# Minibinder design against a Kribbella immunity protein

The target was immunity protein 50 of a polymorphic toxin system from Kribbella, or possibly one domain of it.

Target sequence: MARWRRRRAHDVSHESITAPTRPTEIVGVTVDPRHDLASGGTGLFEFWTDQGVPVYLHDMELTSVEVRPVERVVVVKFEYTEPSWTPAAAAATPVVQMRFEGVTVRWWNQEAAVPVKVLGQVEDFEYDGVQGFKLTTYAAILEFSATRLAITVEGRR

Starting binder: MSLAERLKELAREFKEEVDERSGPLGLGVTAGYKEGPDGAPVLSQSYQFNELVDDPEEANETWDEIMEAREEVAEEFQRLYEESLEEEEEEEE

All structures and binding changes were predicted by computer, and none was measured in the lab.

## 1. A40T, N60R, Q78N

With A40T, N60R and Q78N in place, the binder plausibly bound better than the starting design, as modelled. On its second helix, R60 kept N60's contact with target V70 and added a salt bridge to E71. N78 shifted from target V114 to P115 and V116, hydrogen-bonding to the V116 backbone. T40 stayed peripheral, and binder Q45 and S46 lost their hydrogen bonds to target N109. No mutation could be credited alone, and all three entered the template, the best design so far.

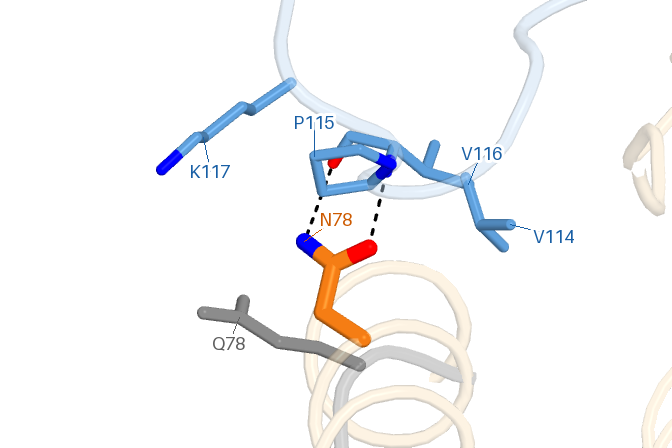
Q78N by target V114, P115, V116 and K117, with the old side chain gray, the new one orange and target residues blue. Dashes in these pictures mark polar contacts in a single prediction; the description keeps to bonds found in a majority of the models.

## 2. A59H

A59H, applied to the template, yielded a looser predicted binder. Alanine and histidine at this second-helix position both only grazed target V70. The hydrogen bonds to target N109 returned, so the contacts did not explain the decline.

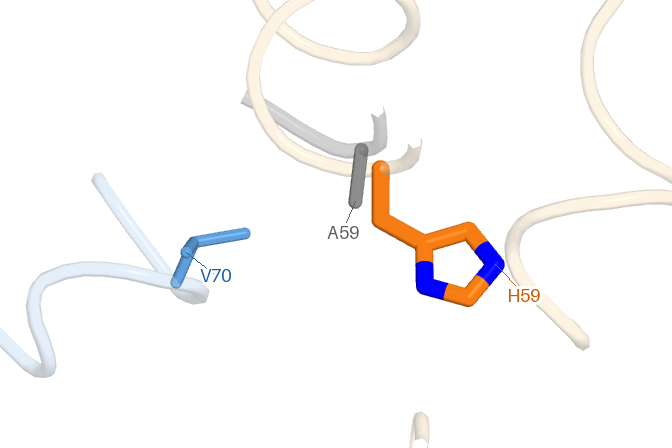
A59H beside target V70.

## 3. Q45T

The prediction was that Q45T greatly weakened binding. Q45, on the binder's second strand, had paired backbone to backbone with target Q110, whereas the mutant had no reliable pose. Threonine usually suits strands and offers the same backbone groups, so the cause was unclear.

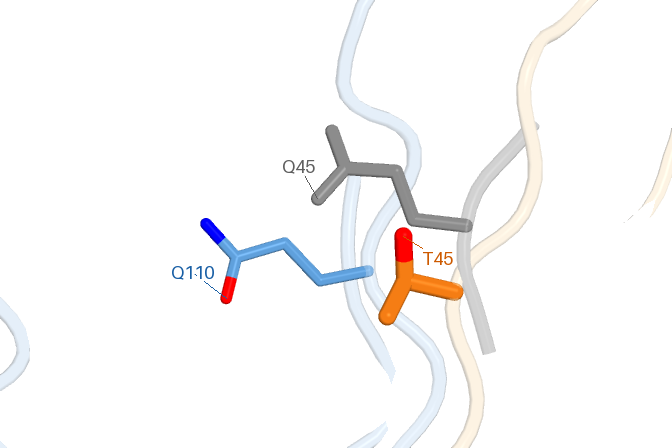
Q45T beside target Q110.

## 4. V42T, Q45L, Y47N, E51A

After V42T, Q45L, Y47N and E51A, the binder was expected to bind far more loosely, and it could not be placed with confidence. Binder V42 had rested on target E111 and A113, and Y47 on W108, while loop residue E51 had made no lasting contact. Losing the Y47 ring may have mattered, but Q45 changed too and nothing was isolated.

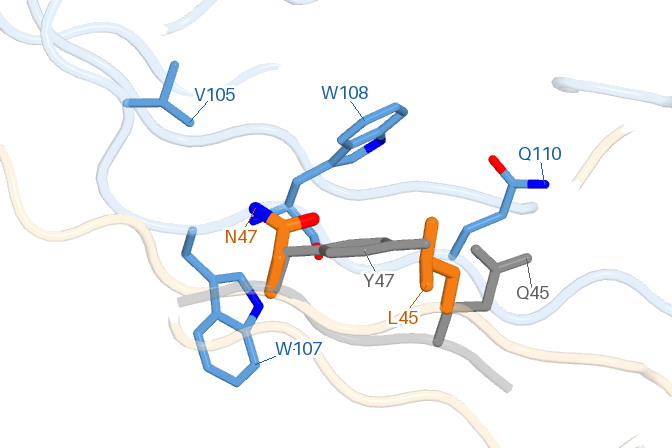
Y47N and Q45L, overlaid on the template's pose, with target V105, W107, W108 and Q110.

## 5. S44N, F49I, R60N

Carrying S44N, F49I and R60N, the modelled complex appeared far less stable than the template and had no dependable pose. Binder S44 had been marginal, but F49 had covered target P69 and V105, and R60 had paired with E71. Losing the ring, the charge or both could have been responsible.

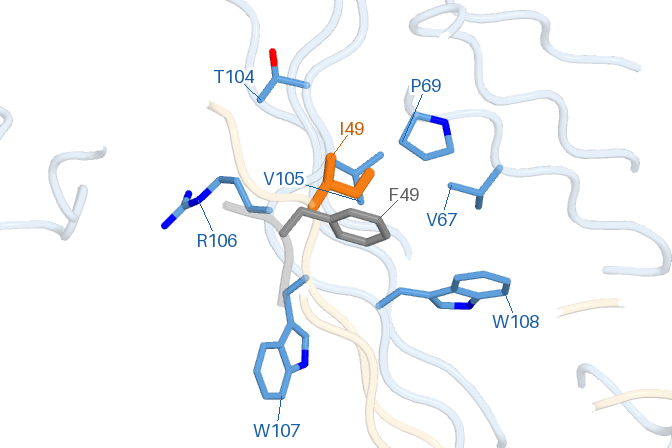
F49I, overlaid on the template's pose, with target V67, P69 and T104 to W108.

## 6. S44Q, Q45N, Q48L, F49I

When S44Q, Q45N, Q48L and F49I were introduced, predicted binding declined steeply, leaving no trustworthy pose. All four lay on the binder's second strand, where Q48 had leaned on target W107. F49I was shared with the previous mutant, which cast suspicion on it without proving anything.

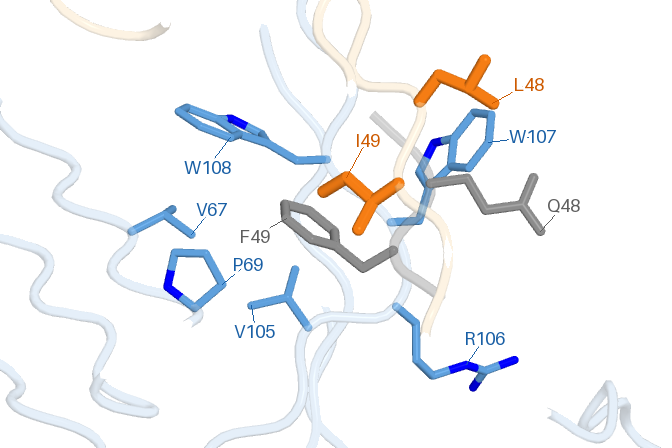
F49I and Q48L, overlaid on the template's pose, with target V67, P69 and V105 to W108.

## 7. P56T

With P56T in place, the binder plausibly bound better, according to the prediction. Both residues at this loop position merely brushed target V70, but neighboring binder D55 now packed against it. The hydrogen bonds to target N109 returned, while some contacts with V114 to V116 were lost. Removing a rigid proline may have let the loop settle differently. This mutant became the template.

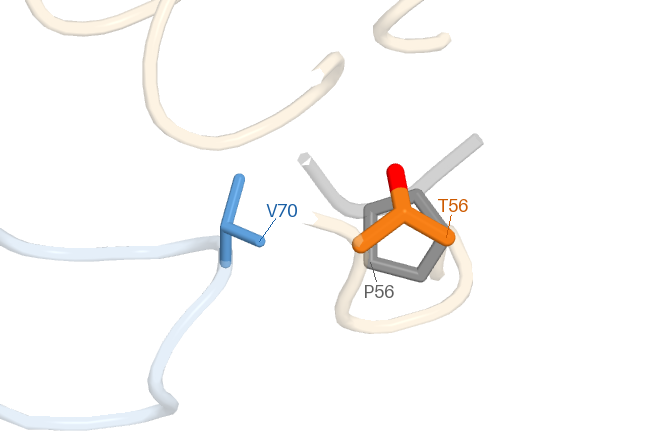
P56T beside target V70.

## 8. V42E, Q45L, A59L

V42E, Q45L and A59L together yielded a much looser predicted binder with no credible pose. Binder V42 had touched target E111, which a glutamate might repel, and A59 now sat against V70, where leucine might crowd. Q45, which bonded to target N109 and Q110, also changed, so the cause stayed open.

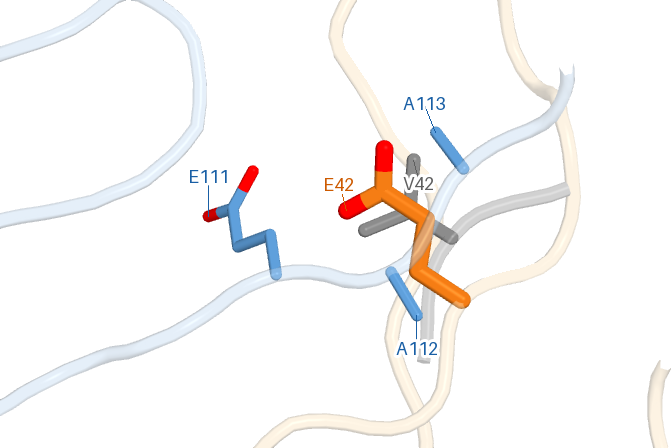
V42E, overlaid on the template's pose, with target E111, A112 and A113.

## 9. Y47R

The calculation suggested that Y47R weakened binding greatly. Arginine kept the backbone pairing and still lay against target W108, but binder W63 lost its packing on target V67. A flexible, charged side chain probably filled the space beside the tryptophan less well than an aromatic ring.

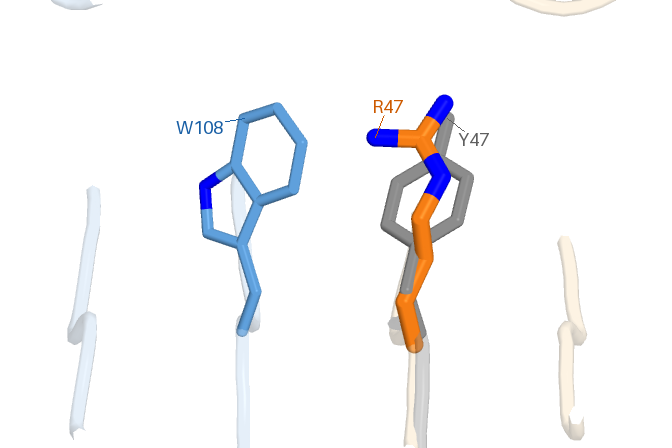
Y47R beside target W108.

## 10. E16R, K34E, Q48K, L52R

After E16R, K34E, Q48K and L52R, the binder was predicted to bind more loosely. On its first strand, E34 brought a like charge near target E111. K48 only skimmed target R106 and W107, whereas Q48 had packed on W107. Position 16 stayed off the interface, and R52 lost the leucine's faint contacts. Repulsion and poorer packing were both possible causes.

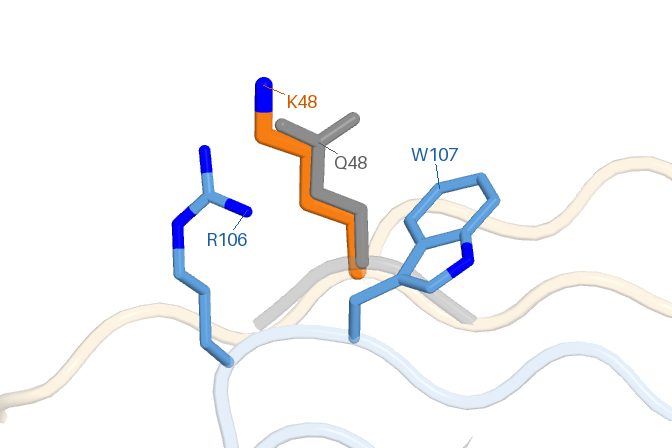
Q48K beside target R106 and W107.

## 11. S46L

Carrying S46L, the predicted complex appeared less stable than the template. Leucine still packed on target W107 and touched N109, but could not replace the serine's hydrogen bond to N109. The backbone bond from binder Q45 to N109 also went. The small hydroxyl seemed more useful here than added bulk.

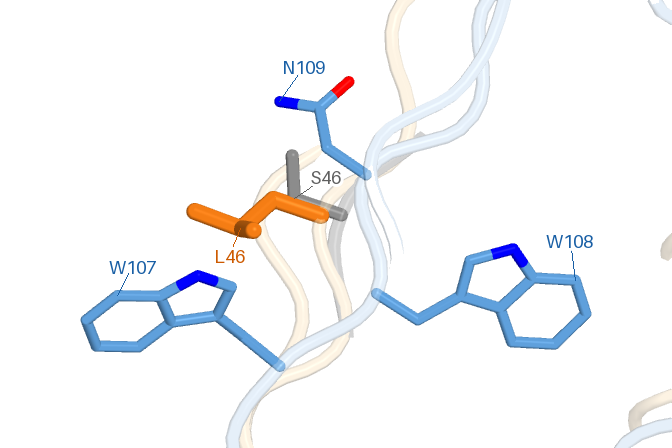
S46L beside target W107, W108 and N109.

## 12. L43F, M67F, R70Q

When L43F, M67F and R70Q were introduced, computed binding fell sharply. Binder F43 kept the backbone bond to target A112. On the second helix, F67 and Q70 still met target W108, and Q70 added a hydrogen bond to Q110. However, binder F49 lost its backbone bond to target R106, perhaps because the new rings disturbed the strand's fit.

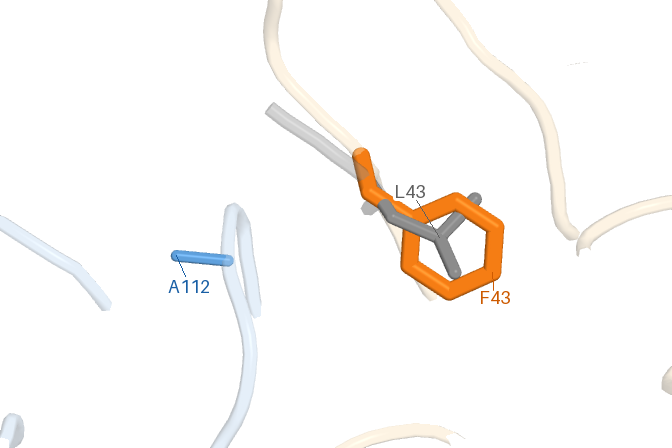
L43F beside target A112.

## 13. T40A, T56P, R60N

With the reversions T40A, T56P and R60N in place, the binder plausibly bound far worse, as modelled. Binder P56 packed on target V70 and N60 hydrogen-bonded to E71, but D55 and A59 left V70, and A40 made no stable contact. This agreed with the earlier gains, without separating the three mutations.

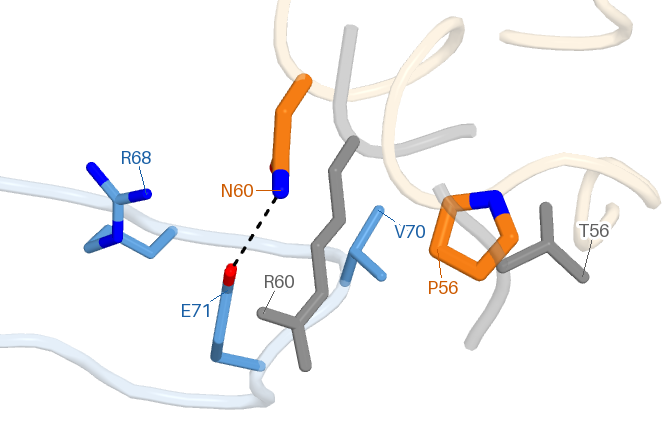
R60N and T56P near target R68, V70 and E71.

## 14. L7F, E9R, P41K, Q45F

L7F, E9R, P41K and Q45F, applied to the template, yielded a tighter predicted binder. Binder P41 had only grazed the target, whereas K41 packed on V114 and paired with its backbone. Lysine has the backbone NH that proline lacks, which may have secured this end of the strand. F45 kept Q45's backbone bonds, so glutamine was not essential there. Binder Y81 gained target P115, while F7 and R9, on the first helix, made no lasting contact. All four were carried forward, with none tested alone.

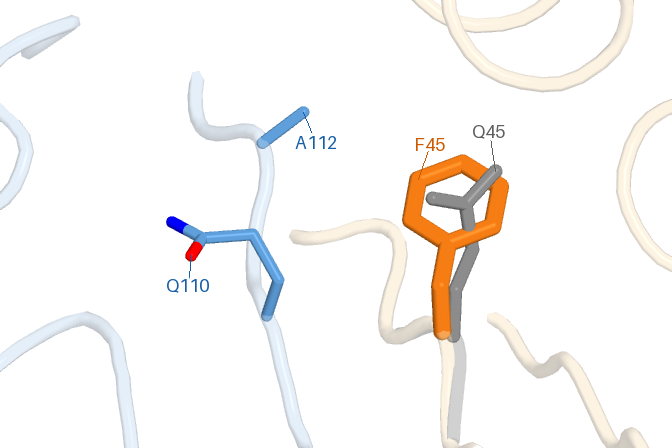
Q45F beside target Q110 and A112.

## 15. F77W

The expectation was that F77W weakened binding greatly. F77, on the binder's second helix, had spanned target A112, A113 and V114, but tryptophan kept only V114. Binder F49 and W63 also lost packing farther away, suggesting that the larger ring shifted the fit.

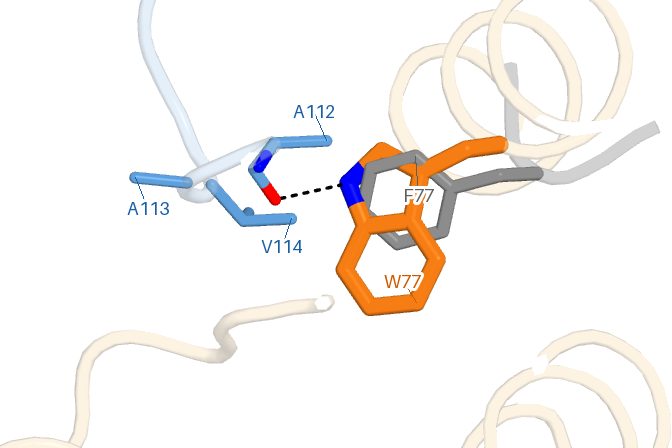
F77W beside target A112, A113 and V114.

## 16. F49Y

After F49Y, the binder was predicted to bind far more loosely. Tyrosine kept the backbone bond to target R106 but left P69 and V105 for T104, and binder S44 and F45 lost their hydrogen bonds to target N109. The added hydroxyl probably did not suit that nonpolar patch.

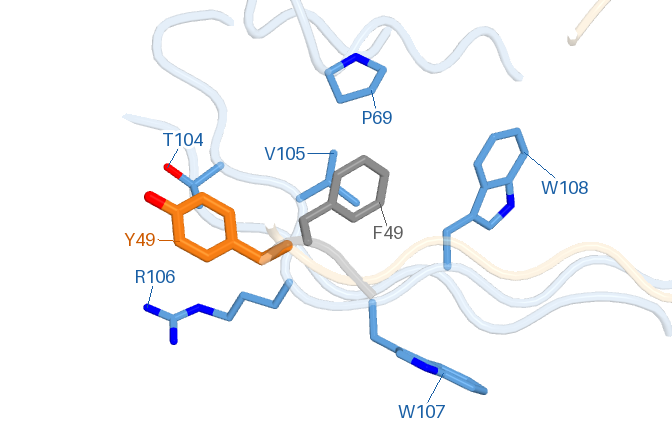
F49Y among target P69 and T104 to W108.

## 17. L43V, S46I, A59V

Carrying L43V, S46I and A59V, the computed complex appeared far less stable than the template. Binder V43 added packing on target V114 and V116, and V59 stayed on V70. However, binder positions 44, 45 and 46 all lost their hydrogen bonds to target N109. This echoed S46L, although S46I was not isolated.

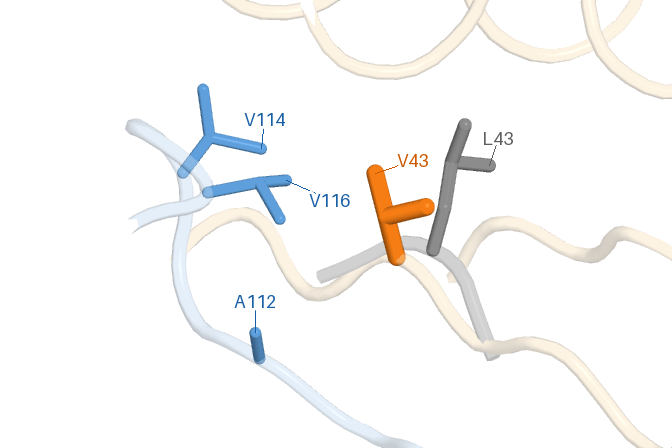
L43V beside target A112, V114 and V116.

## Best design

Mutant 14 was the best overall, with a confidently modelled interface and far better predicted binding than the start. It carried L7F, E9R, A40T, P41K, Q45F, P56T, N60R and Q78N.

Final binder: MSLAERFKRLAREFKEEVDERSGPLGLGVTAGYKEGPDGTKVLSFSYQFNELVDDTEEARETWDEIMEAREEVAEEFNRLYEESLEEEEEEEE

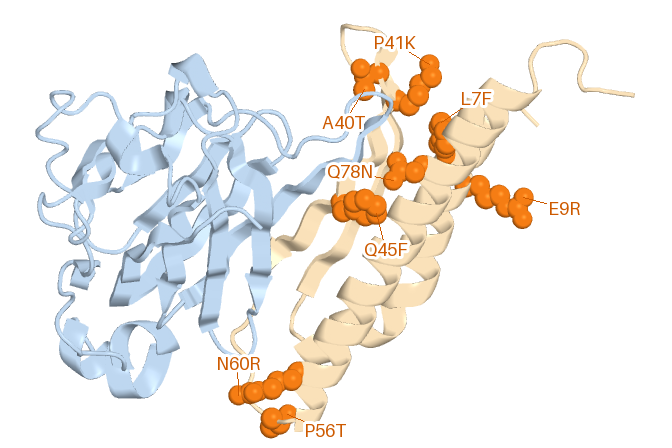
The final complex, with the target pale blue, the binder pale orange and side chains changed from the start as orange spheres.

## What the predictions favored

The predictions favored antiparallel strand pairing, with binder positions 41, 43, 45, 47 and 49 bonding to the backbone of target V114, A112, Q110, W108 and R106. Along that strand, they preferred serine at 46 for target N109, an aromatic ring at 47 for W108, and phenylalanine at 49 for P69 and V105. Lysine at 41 and phenylalanine at 45 were favored only as part of a group.

On the binder's second helix, W63 and M67 covered target W108, while F77 and Y81 covered the stretch from A112 to P115. Around target V70 and E71, the predictions favored threonine at binder 56, alanine at 59 and, less certainly, arginine at 60.

Single mutations argued against threonine at 45, leucine at 46, arginine at 47, tyrosine at 49, histidine at 59 and tryptophan at 77. Acidic residues at binder 34 or 42, near target E111, also looked unfavorable, though they were only tried in combination.